# Mutating a nanobody against toxin RelE3

How can one binder suit both a strand edge, whose backbone offers hydrogen bonds, and a helical surface that mixes hydrophobic side chains with charged ones? That is the problem posed by this site on toxin RelE3, from an unclassified Methanothrix.

Target sequence: MVFTLELSRTAQKALNKLPANAVKRIWAHLEEIKNDPYRPRPLADIVPVEGSDITYRLRIGRLRVEYEVHENNDSIKISKIFRKKRSSDYR

Starting nanobody: QVQLQESGGGLVQAGGSLRLSCAASGTDFIIYGAGWYRQAPGKERELVASIFSNGDTDYADSVKGRFTISRDNAKNTVYLQMNSLKPEDTAVYYCAVIAFQPGRWARVDTYWGQGTQVTVSS

In silico complex, binder last:
Amino acid sequence: MVFTLELSRTAQKALNKLPANAVKRIWAHLEEIKNDPYRPRPLADIVPVEGSDITYRLRIGRLRVEYEVHENNDSIKISKIFRKKRSSDYR
Amino acid sequence: QVQLQESGGGLVQAGGSLRLSCAASGTDFIIYGAGWYRQAPGKERELVASIFSNGDTDYADSVKGRFTISRDNAKNTVYLQMNSLKPEDTAVYYCAVIAFQPGRWARVDTYWGQGTQVTVSS
Repeated sequence: MVFTLELSRTAQKALNKLPANAVKRIWAHLEEIKNDPYRPRPLADIVPVEGSDITYRLRIGRLRVEYEVHENNDSIKISKIFRKKRSSDYR
Repeated sequence: QVQLQESGGGLVQAGGSLRLSCAASGTDFIIYGAGWYRQAPGKERELVASIFSNGDTDYADSVKGRFTISRDNAKNTVYLQMNSLKPEDTAVYYCAVIAFQPGRWARVDTYWGQGTQVTVSS
């Protein structure tokens, strides 16, 4: 059972700003969640997002991918891609 | 909805060169990124080279300086120029393309070619 992936415009823009090695890491994990969007994997954690029954966050180092699982359409809607900020990032 | 056709493989002597092509066809798609993978008998498929829409490239250490990935957006074609070939480069080479249909929610997928054999004799 394989889910289709869909990217928001915000997520599309975020991907275009990332270097190739980050995009490669993200894409490898997205291929895995297409088969099972709920189970964490050894190199990527998956946590539910509070306030939503269908939203999850994939954690790849400092990279974060938020997505919604729409089982009635067999789709994963990727809403945001971002890096976790640190206090040094605010200077 | 995207079909990939690899070409340019064959038999070549060590030190020689080959150029692989991967032509993408279909309707309503834009290539976001592309890569070449290879798989030798009894080994796992490995990423050899990748290129993304912003022009960034990446290469496996074993091919740096010898292989060059490029793309021709007008032809929806991705190339792999392979120079200074070695017997250990012998493998089936696969093109993979990340393509999306533009929109508010862009459907995106990875498409794979059927592979082209590269054989490097000593």

All structures and binding changes here are computed, not measured in a laboratory. Residues are numbered sequentially along each chain, without an antibody numbering scheme. Each round mutates the reference, the best nanobody so far, and residues belong to the nanobody unless marked as the target's.

## Round 1: Gly103 to Pro, Val108 to Leu

Do these CDR3 mutations diminish binding?

Prediction: Yes, greatly. In the reference, Gly103 grazes target Arg9 and Gln12, while Val108 pairs its backbone with target Leu5 and packs against target Leu5, Leu7 and Trp27. The variant cannot be placed reliably. Proline may restrict the loop, or leucine may crowd the strand.

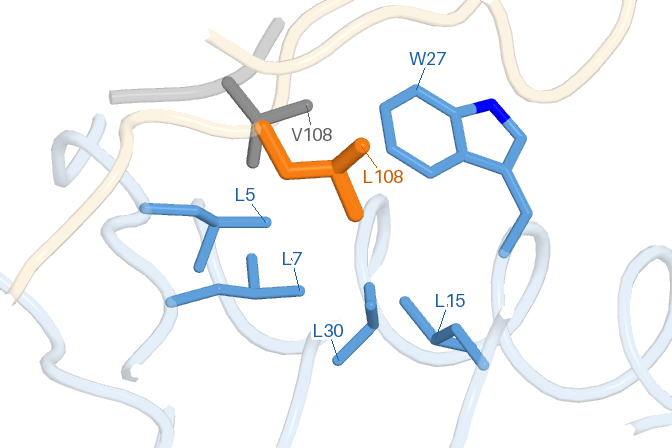
Val108 to Leu near target Leu5, Leu7 and Trp27, with the old side chain gray, the new orange and target residues blue. Each close-up shows one of several predicted models, with close polar atoms joined by dashes; a bond that most other predictions lack is treated as absent in the text.

## Round 2: Phe52 to Ile, Asp56 to Lys

True or false: this CDR2 pair strengthens binding.

Prediction: False; binding gets weaker. Phe52 covers target Ala20, Val23 and Lys24, whereas isoleucine reaches only the alanine. Asp56 also rests on target Ala20, which lysine merely brushes. Reversing the charge near target Lys24 may be unfavorable, though neither mutation is tested alone.

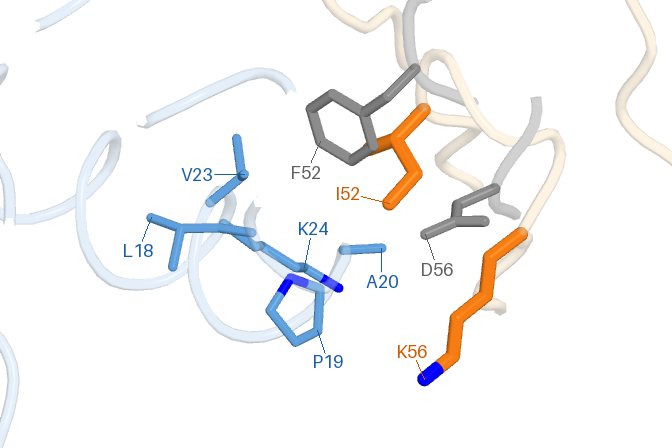
Phe52 to Ile and Asp56 to Lys near target Ala20, Val23 and Lys24.

## Round 3: Asn54 to Tyr, Gly103 to Arg

Do these mutations affect binding at all?

Prediction: Yes, they weaken it. In CDR2, Asn54 skims target Asn16 and Leu18, and tyrosine packs against that asparagine. Arg103, like the glycine, hardly meets target Arg9 and Gln12. These contacts do not explain the decline.

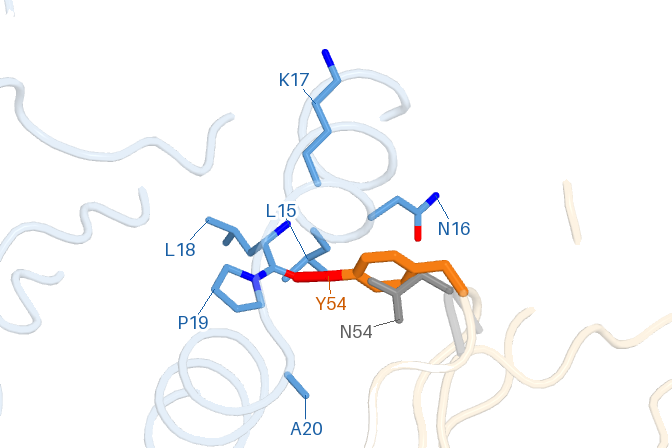
Asn54 to Tyr near target Asn16 and Leu18.

## Round 4: Arg107 to Gln, Val108 to Asn

Which binds more strongly, this CDR3 variant or the reference?

Prediction: The reference, by far. Its Arg107 only grazes target Leu5 and Glu6, but Val108 sits among hydrophobic side chains. The variant has no dependable modelled placement. Polar asparagine plausibly suits that patch poorly, although losing arginine may contribute.

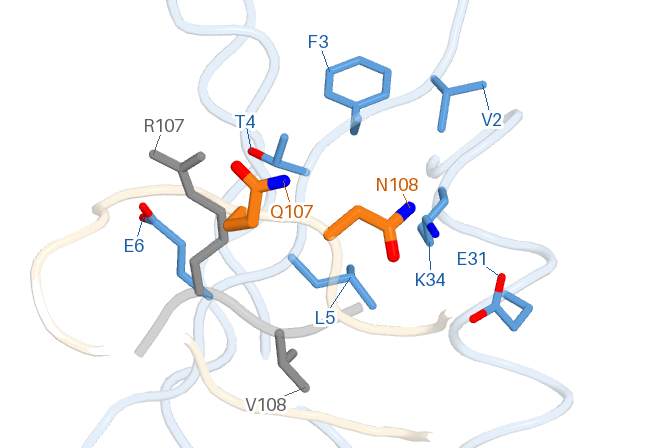
Arg107 to Gln and Val108 to Asn, overlaid on the reference pose, near target Thr4, Leu5 and Glu6.

## Round 5: Ser50 to Asn, Thr110 to Arg

Is binding diminished in this variant?

Prediction: Yes, diminished. Position 50 in CDR2 scarcely reaches target Lys24 either way. In CDR3, Thr110 hydrogen-bonds to target Trp27 and Glu31, while arginine offers only a salt bridge to the glutamate, perhaps a poor exchange. Framework Leu47 also loses its packing against target Lys24.

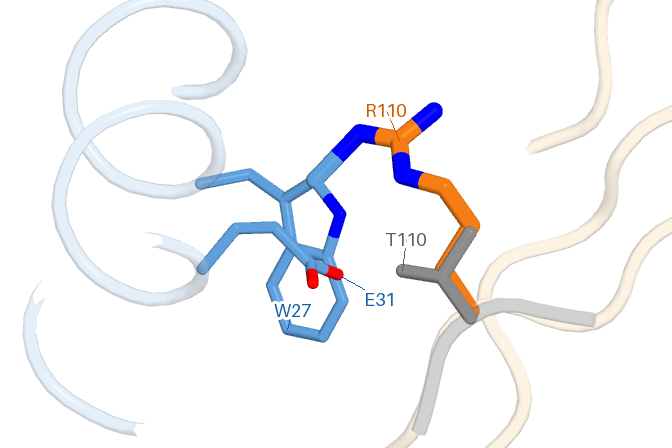
Thr110 to Arg near target Trp27 and Glu31.

## Round 6: Tyr32 to Asn, Ile98 to Leu

True or false: these mutations strengthen binding.

Prediction: True, binding improves, and both carry forward. In CDR1, Tyr32 hydrogen-bonds to the target's Leu15 backbone and packs against target Leu15 and Val23. Asparagine keeps the leucine packing and bonds to target Asn16 instead. CDR3 position 98 stays against target Trp27.

Elsewhere, Phe52 replaces Val108 on target Trp27, and target Gln12 gains packing from Phe100 and a hydrogen bond from Gly103's backbone. The benefit may therefore come partly from neighboring loops settling differently.

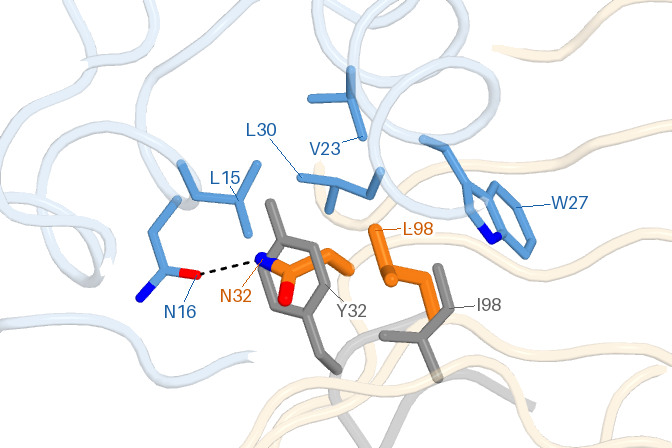
Tyr32 to Asn and Ile98 to Leu near target Leu15, Asn16 and Trp27.

## Round 7: Asn32 to Phe, Leu98 to Ala

Does this pair do anything to binding?

Prediction: Yes, it weakens it. Phe32 spreads over target Leu15, Val23 and Trp27 but loses asparagine's hydrogen bond to target Asn16. Ala98 still meets target Trp27, while Phe52 leaves it. The added aromatic surface apparently cannot offset the lost bond or the smaller side chain at 98.

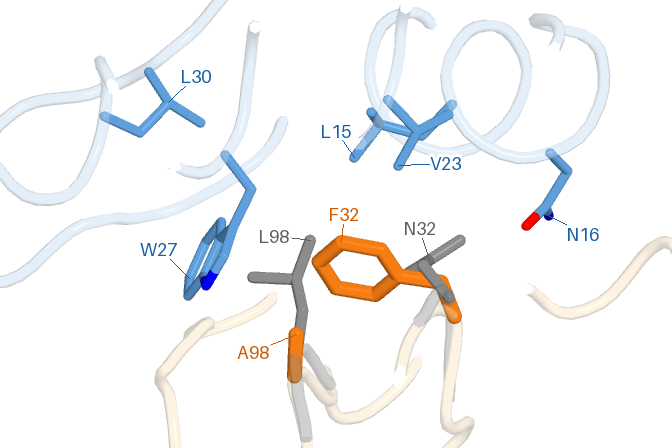
Asn32 to Phe and Leu98 to Ala near target Leu15, Val23 and Trp27.

## Round 8: Arg107 to Leu, Thr110 to Asn

Rank this CDR3 variant against the reference: which binds more strongly?

Prediction: The reference, by a wide margin. There, Arg107 lies against target Thr4, and Thr110 bonds to target Trp27 and Glu31 while packing against the tryptophan. The variant's placement is uncertain. Asparagine can form hydrogen bonds but may miss threonine's geometry; leucine could also be responsible.

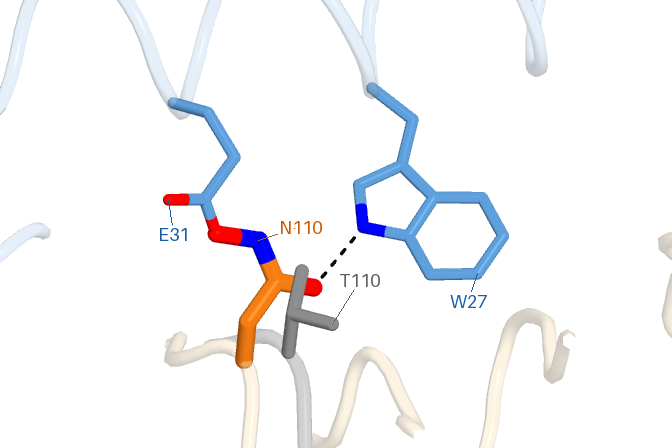
Thr110 to Asn near target Trp27 and Glu31.

## Round 9: Ala34 to Ile, Ala106 to Gln

Does enlarging these alanines diminish binding?

Prediction: Yes, sharply. CDR1 position 34 only brushes target Trp27 before and after. CDR3 position 106 keeps its backbone bond to target Leu7 and trades packing against target Gln12 for a hydrogen bond. The contacts leave so large a loss unexplained.

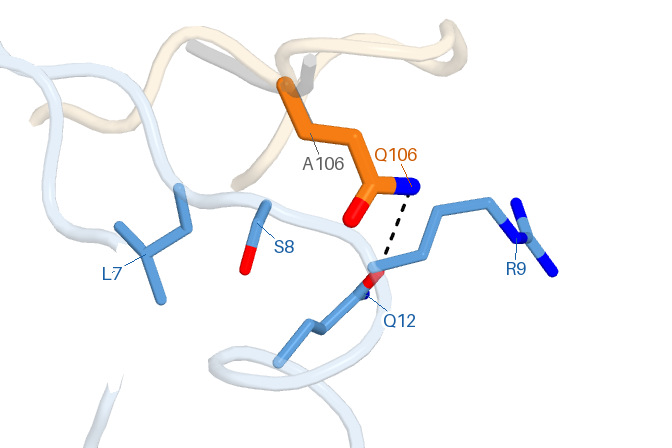
Ala106 to Gln near target Leu7 and Gln12.

## Round 10: Asp58 to Asn, Thr110 to Ser

True or false: these conservative mutations strengthen binding.

Prediction: False; binding gets much weaker, and no trustworthy complex emerges. Asparagine removes the charge behind the salt bridge from CDR2 Asp58 to target Lys24. Serine keeps threonine's hydroxyl but lacks the methyl group that may help it pack against target Trp27. Either loss could matter.

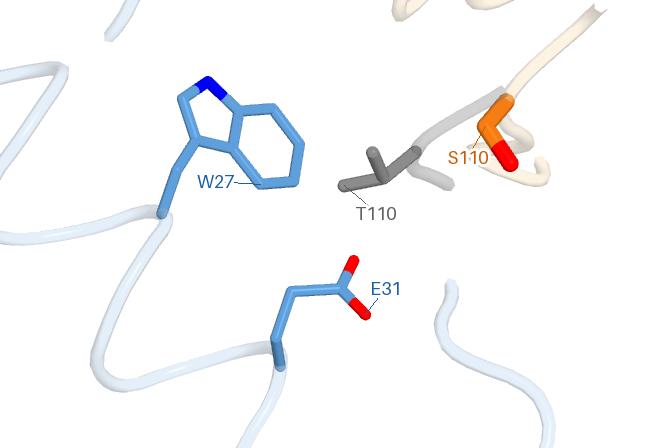
Thr110 to Ser near target Trp27 and Glu31.

## Round 11: Asn32 to Tyr, Arg104 to Ser

Do these mutations change binding at all?

Prediction: Yes, they weaken it. Tyr32 packs against target Leu7, Leu15 and Asn16 without asparagine's hydrogen bond, and Phe100 loses contact with target Leu7. In CDR3, Ser104 gains a backbone bond to target Arg9, which Arg104 only skims. With rounds 6 and 7, this suggests that position 32 prefers asparagine to a ring.

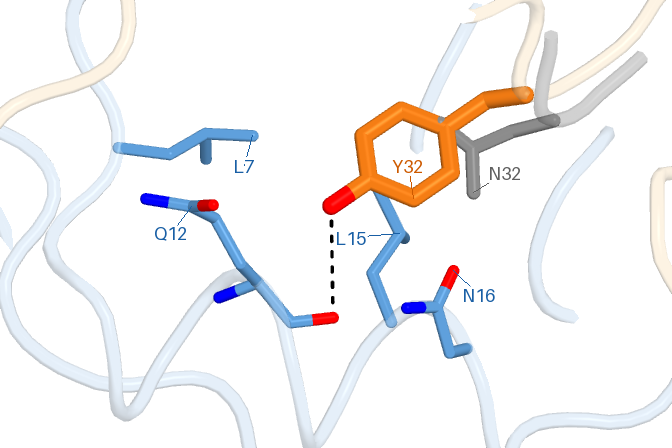
Asn32 to Tyr near target Leu7, Leu15 and Asn16.

## Round 12: Asp56 to Tyr, Thr110 to Tyr

Which binds more strongly, the double-tyrosine variant or the reference?

Prediction: The reference is far stronger. Its Asp56 rests on target Ala20, and its Thr110 links target Trp27 and Glu31. Bulky rings may not fit where these short side chains sit, but the variant's pose is too uncertain to tell.

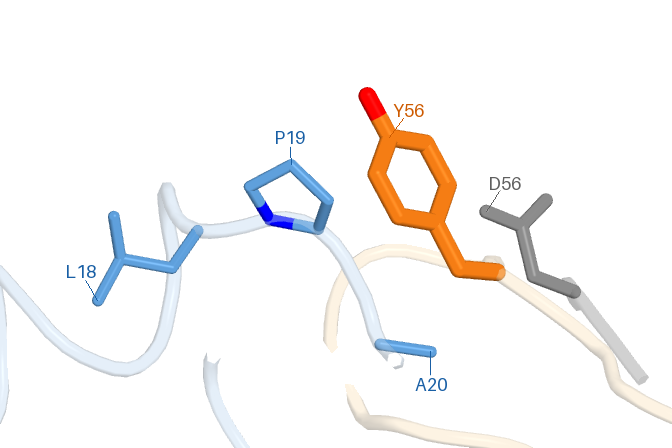
Asp56 to Tyr near target Leu18, Pro19 and Ala20.

## Round 13: Gly103 to Glu, Val108 to Ala

Is binding diminished in this CDR3 variant?

Prediction: Yes, severely, with no reliable placement. In the reference, Gly103's backbone bonds to target Gln12, and Val108 packs against target Leu5 and Leu7. Glutamate may disfavor a bend that glycine allows, or alanine may underfill the space beside the leucines.

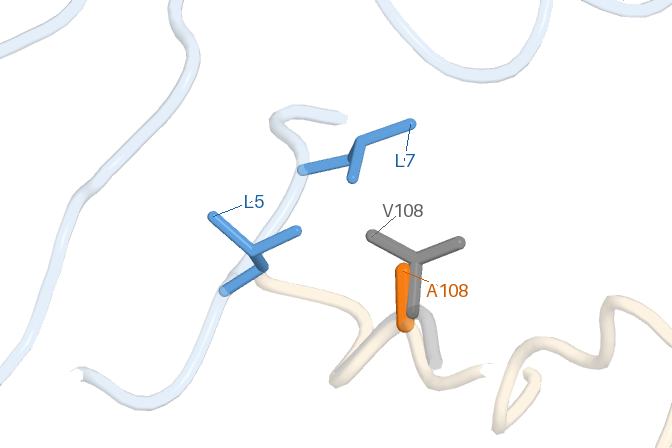
Val108 to Ala near target Leu5 and Leu7.

## Round 14: Gly33 to Pro, Ser53 to Arg

True or false: this pair strengthens binding.

Prediction: True, binding improves, and this becomes the reference. In CDR1, Gly33 scarcely reaches target Trp27, whereas proline packs against target Val23 and Trp27. CDR2 position 53 only grazes target Asn16 either way. Proline plausibly fills a hydrophobic gap and stiffens the loop, though its effect is not isolated.

Nearby, Asn32 trades its contacts for a hydrogen bond to the target's Leu15 backbone, Leu98 gains target Leu30, and Phe52 leaves target Trp27.

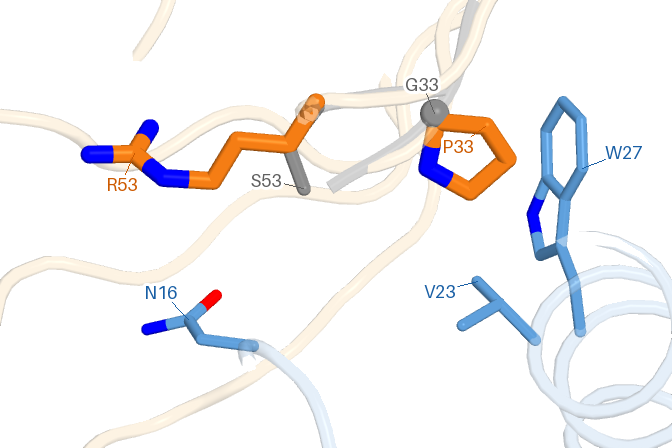
Gly33 to Pro and Ser53 to Arg near target Asn16, Val23 and Trp27.

## Round 15: Phe52 to Ala, Gln101 to Arg

Does this pair do anything to binding?

Prediction: Yes, it strengthens it, and both mutations are kept. Alanine retains phenylalanine's contact with target Ala20 but gives up target Val23 and Lys24. Neither residue at CDR3 position 101 makes a lasting contact.

Leu47 regains target Lys24, Asp56 reaches target Pro19, and Asn32 bonds to target Asn16 again, while Leu98 loses target Leu30 and Phe100 loses target Leu15. Removing the ring may let neighbors approach, though arginine's charge could also contribute.

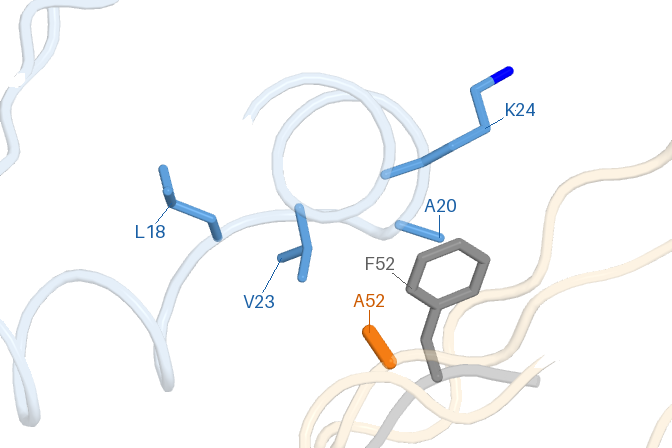
Phe52 to Ala near target Ala20, Val23 and Lys24.

## Round 16: Ala52 to Asp, Asp56 to Ser

Rank this CDR2 variant against the reference: which is stronger?

Prediction: The reference binds more strongly. Its Asp56 packs against target Pro19 and Ala20 and bonds to the latter's backbone; serine hardly reaches that alanine. Asp52 takes over the bond and keeps Ala52's packing, and Phe100 regains target Leu15. Relocating the carboxylate apparently does not replace the fit of Asp56.

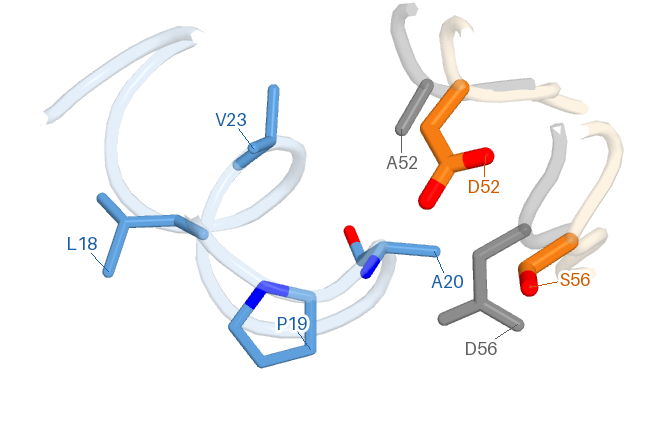
Ala52 to Asp and Asp56 to Ser near target Pro19 and Ala20.

## Round 17: Leu98 to Phe, Trp105 to His

Do these CDR3 mutations diminish binding?

Prediction: Yes, greatly, leaving no dependable pose. In the reference, Leu98 meets target Trp27, and Trp105 spans target Glu6 through Ser8 and Lys77 through Ser79. Histidine may be too small to cover both strands, and phenylalanine may crowd the target's tryptophan.

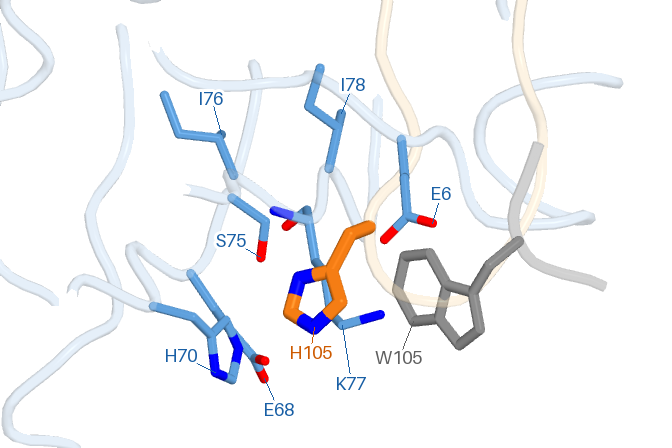
Trp105 to His, overlaid on the reference pose, near target Glu6, Lys77 and Ile78.

## What this target wants from a binder

The best design comes from round 15 and is predicted to bind far better than the start. It carries Tyr32 to Asn, Gly33 to Pro, Phe52 to Ala, Ser53 to Arg, Ile98 to Leu and Gln101 to Arg.

Final nanobody: QVQLQESGGGLVQAGGSLRLSCAASGTDFIINPAGWYRQAPGKERELVASIARNGDTDYADSVKGRFTISRDNAKNTVYLQMNSLKPEDTAVYYCAVLAFRPGRWARVDTYWGQGTQVTVSS

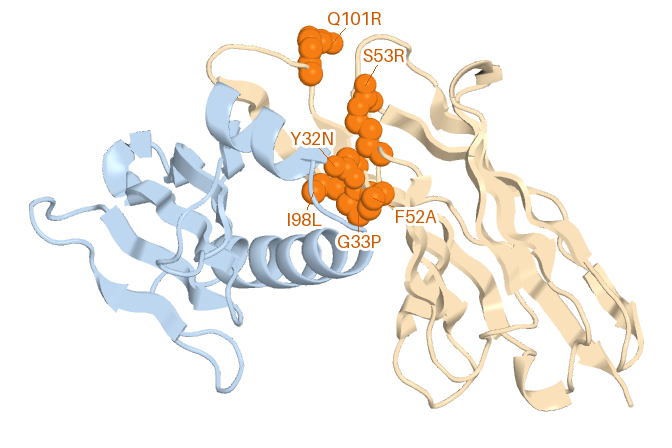
The final complex, with the target pale blue, the nanobody pale orange and mutated side chains as orange spheres.

Along the target's strand, the predictions favor backbone pairing from CDR3 positions 104, 106 and 108 to target Arg9, Leu7 and Leu5. They favor flexible glycine at 103, broad tryptophan at 105 and compact, hydrophobic valine at 108.

On the helical surface, they favor nonpolar Pro33 and Leu98 against target Trp27, with Thr110 bonding to target Trp27 and Glu31. Short side chains complete the preferred fit: Asn32 bonds to target Leu15 and Asn16, Ala52 and Asp56 meet target Ala20, and Asp58 pairs with target Lys24.

The predictions discourage aromatic rings at 32 and replacements of Asp56, Gly103, Val108 or Thr110, each of which fares worse repeatedly. Because every round changes two residues, these single-position preferences remain inferences.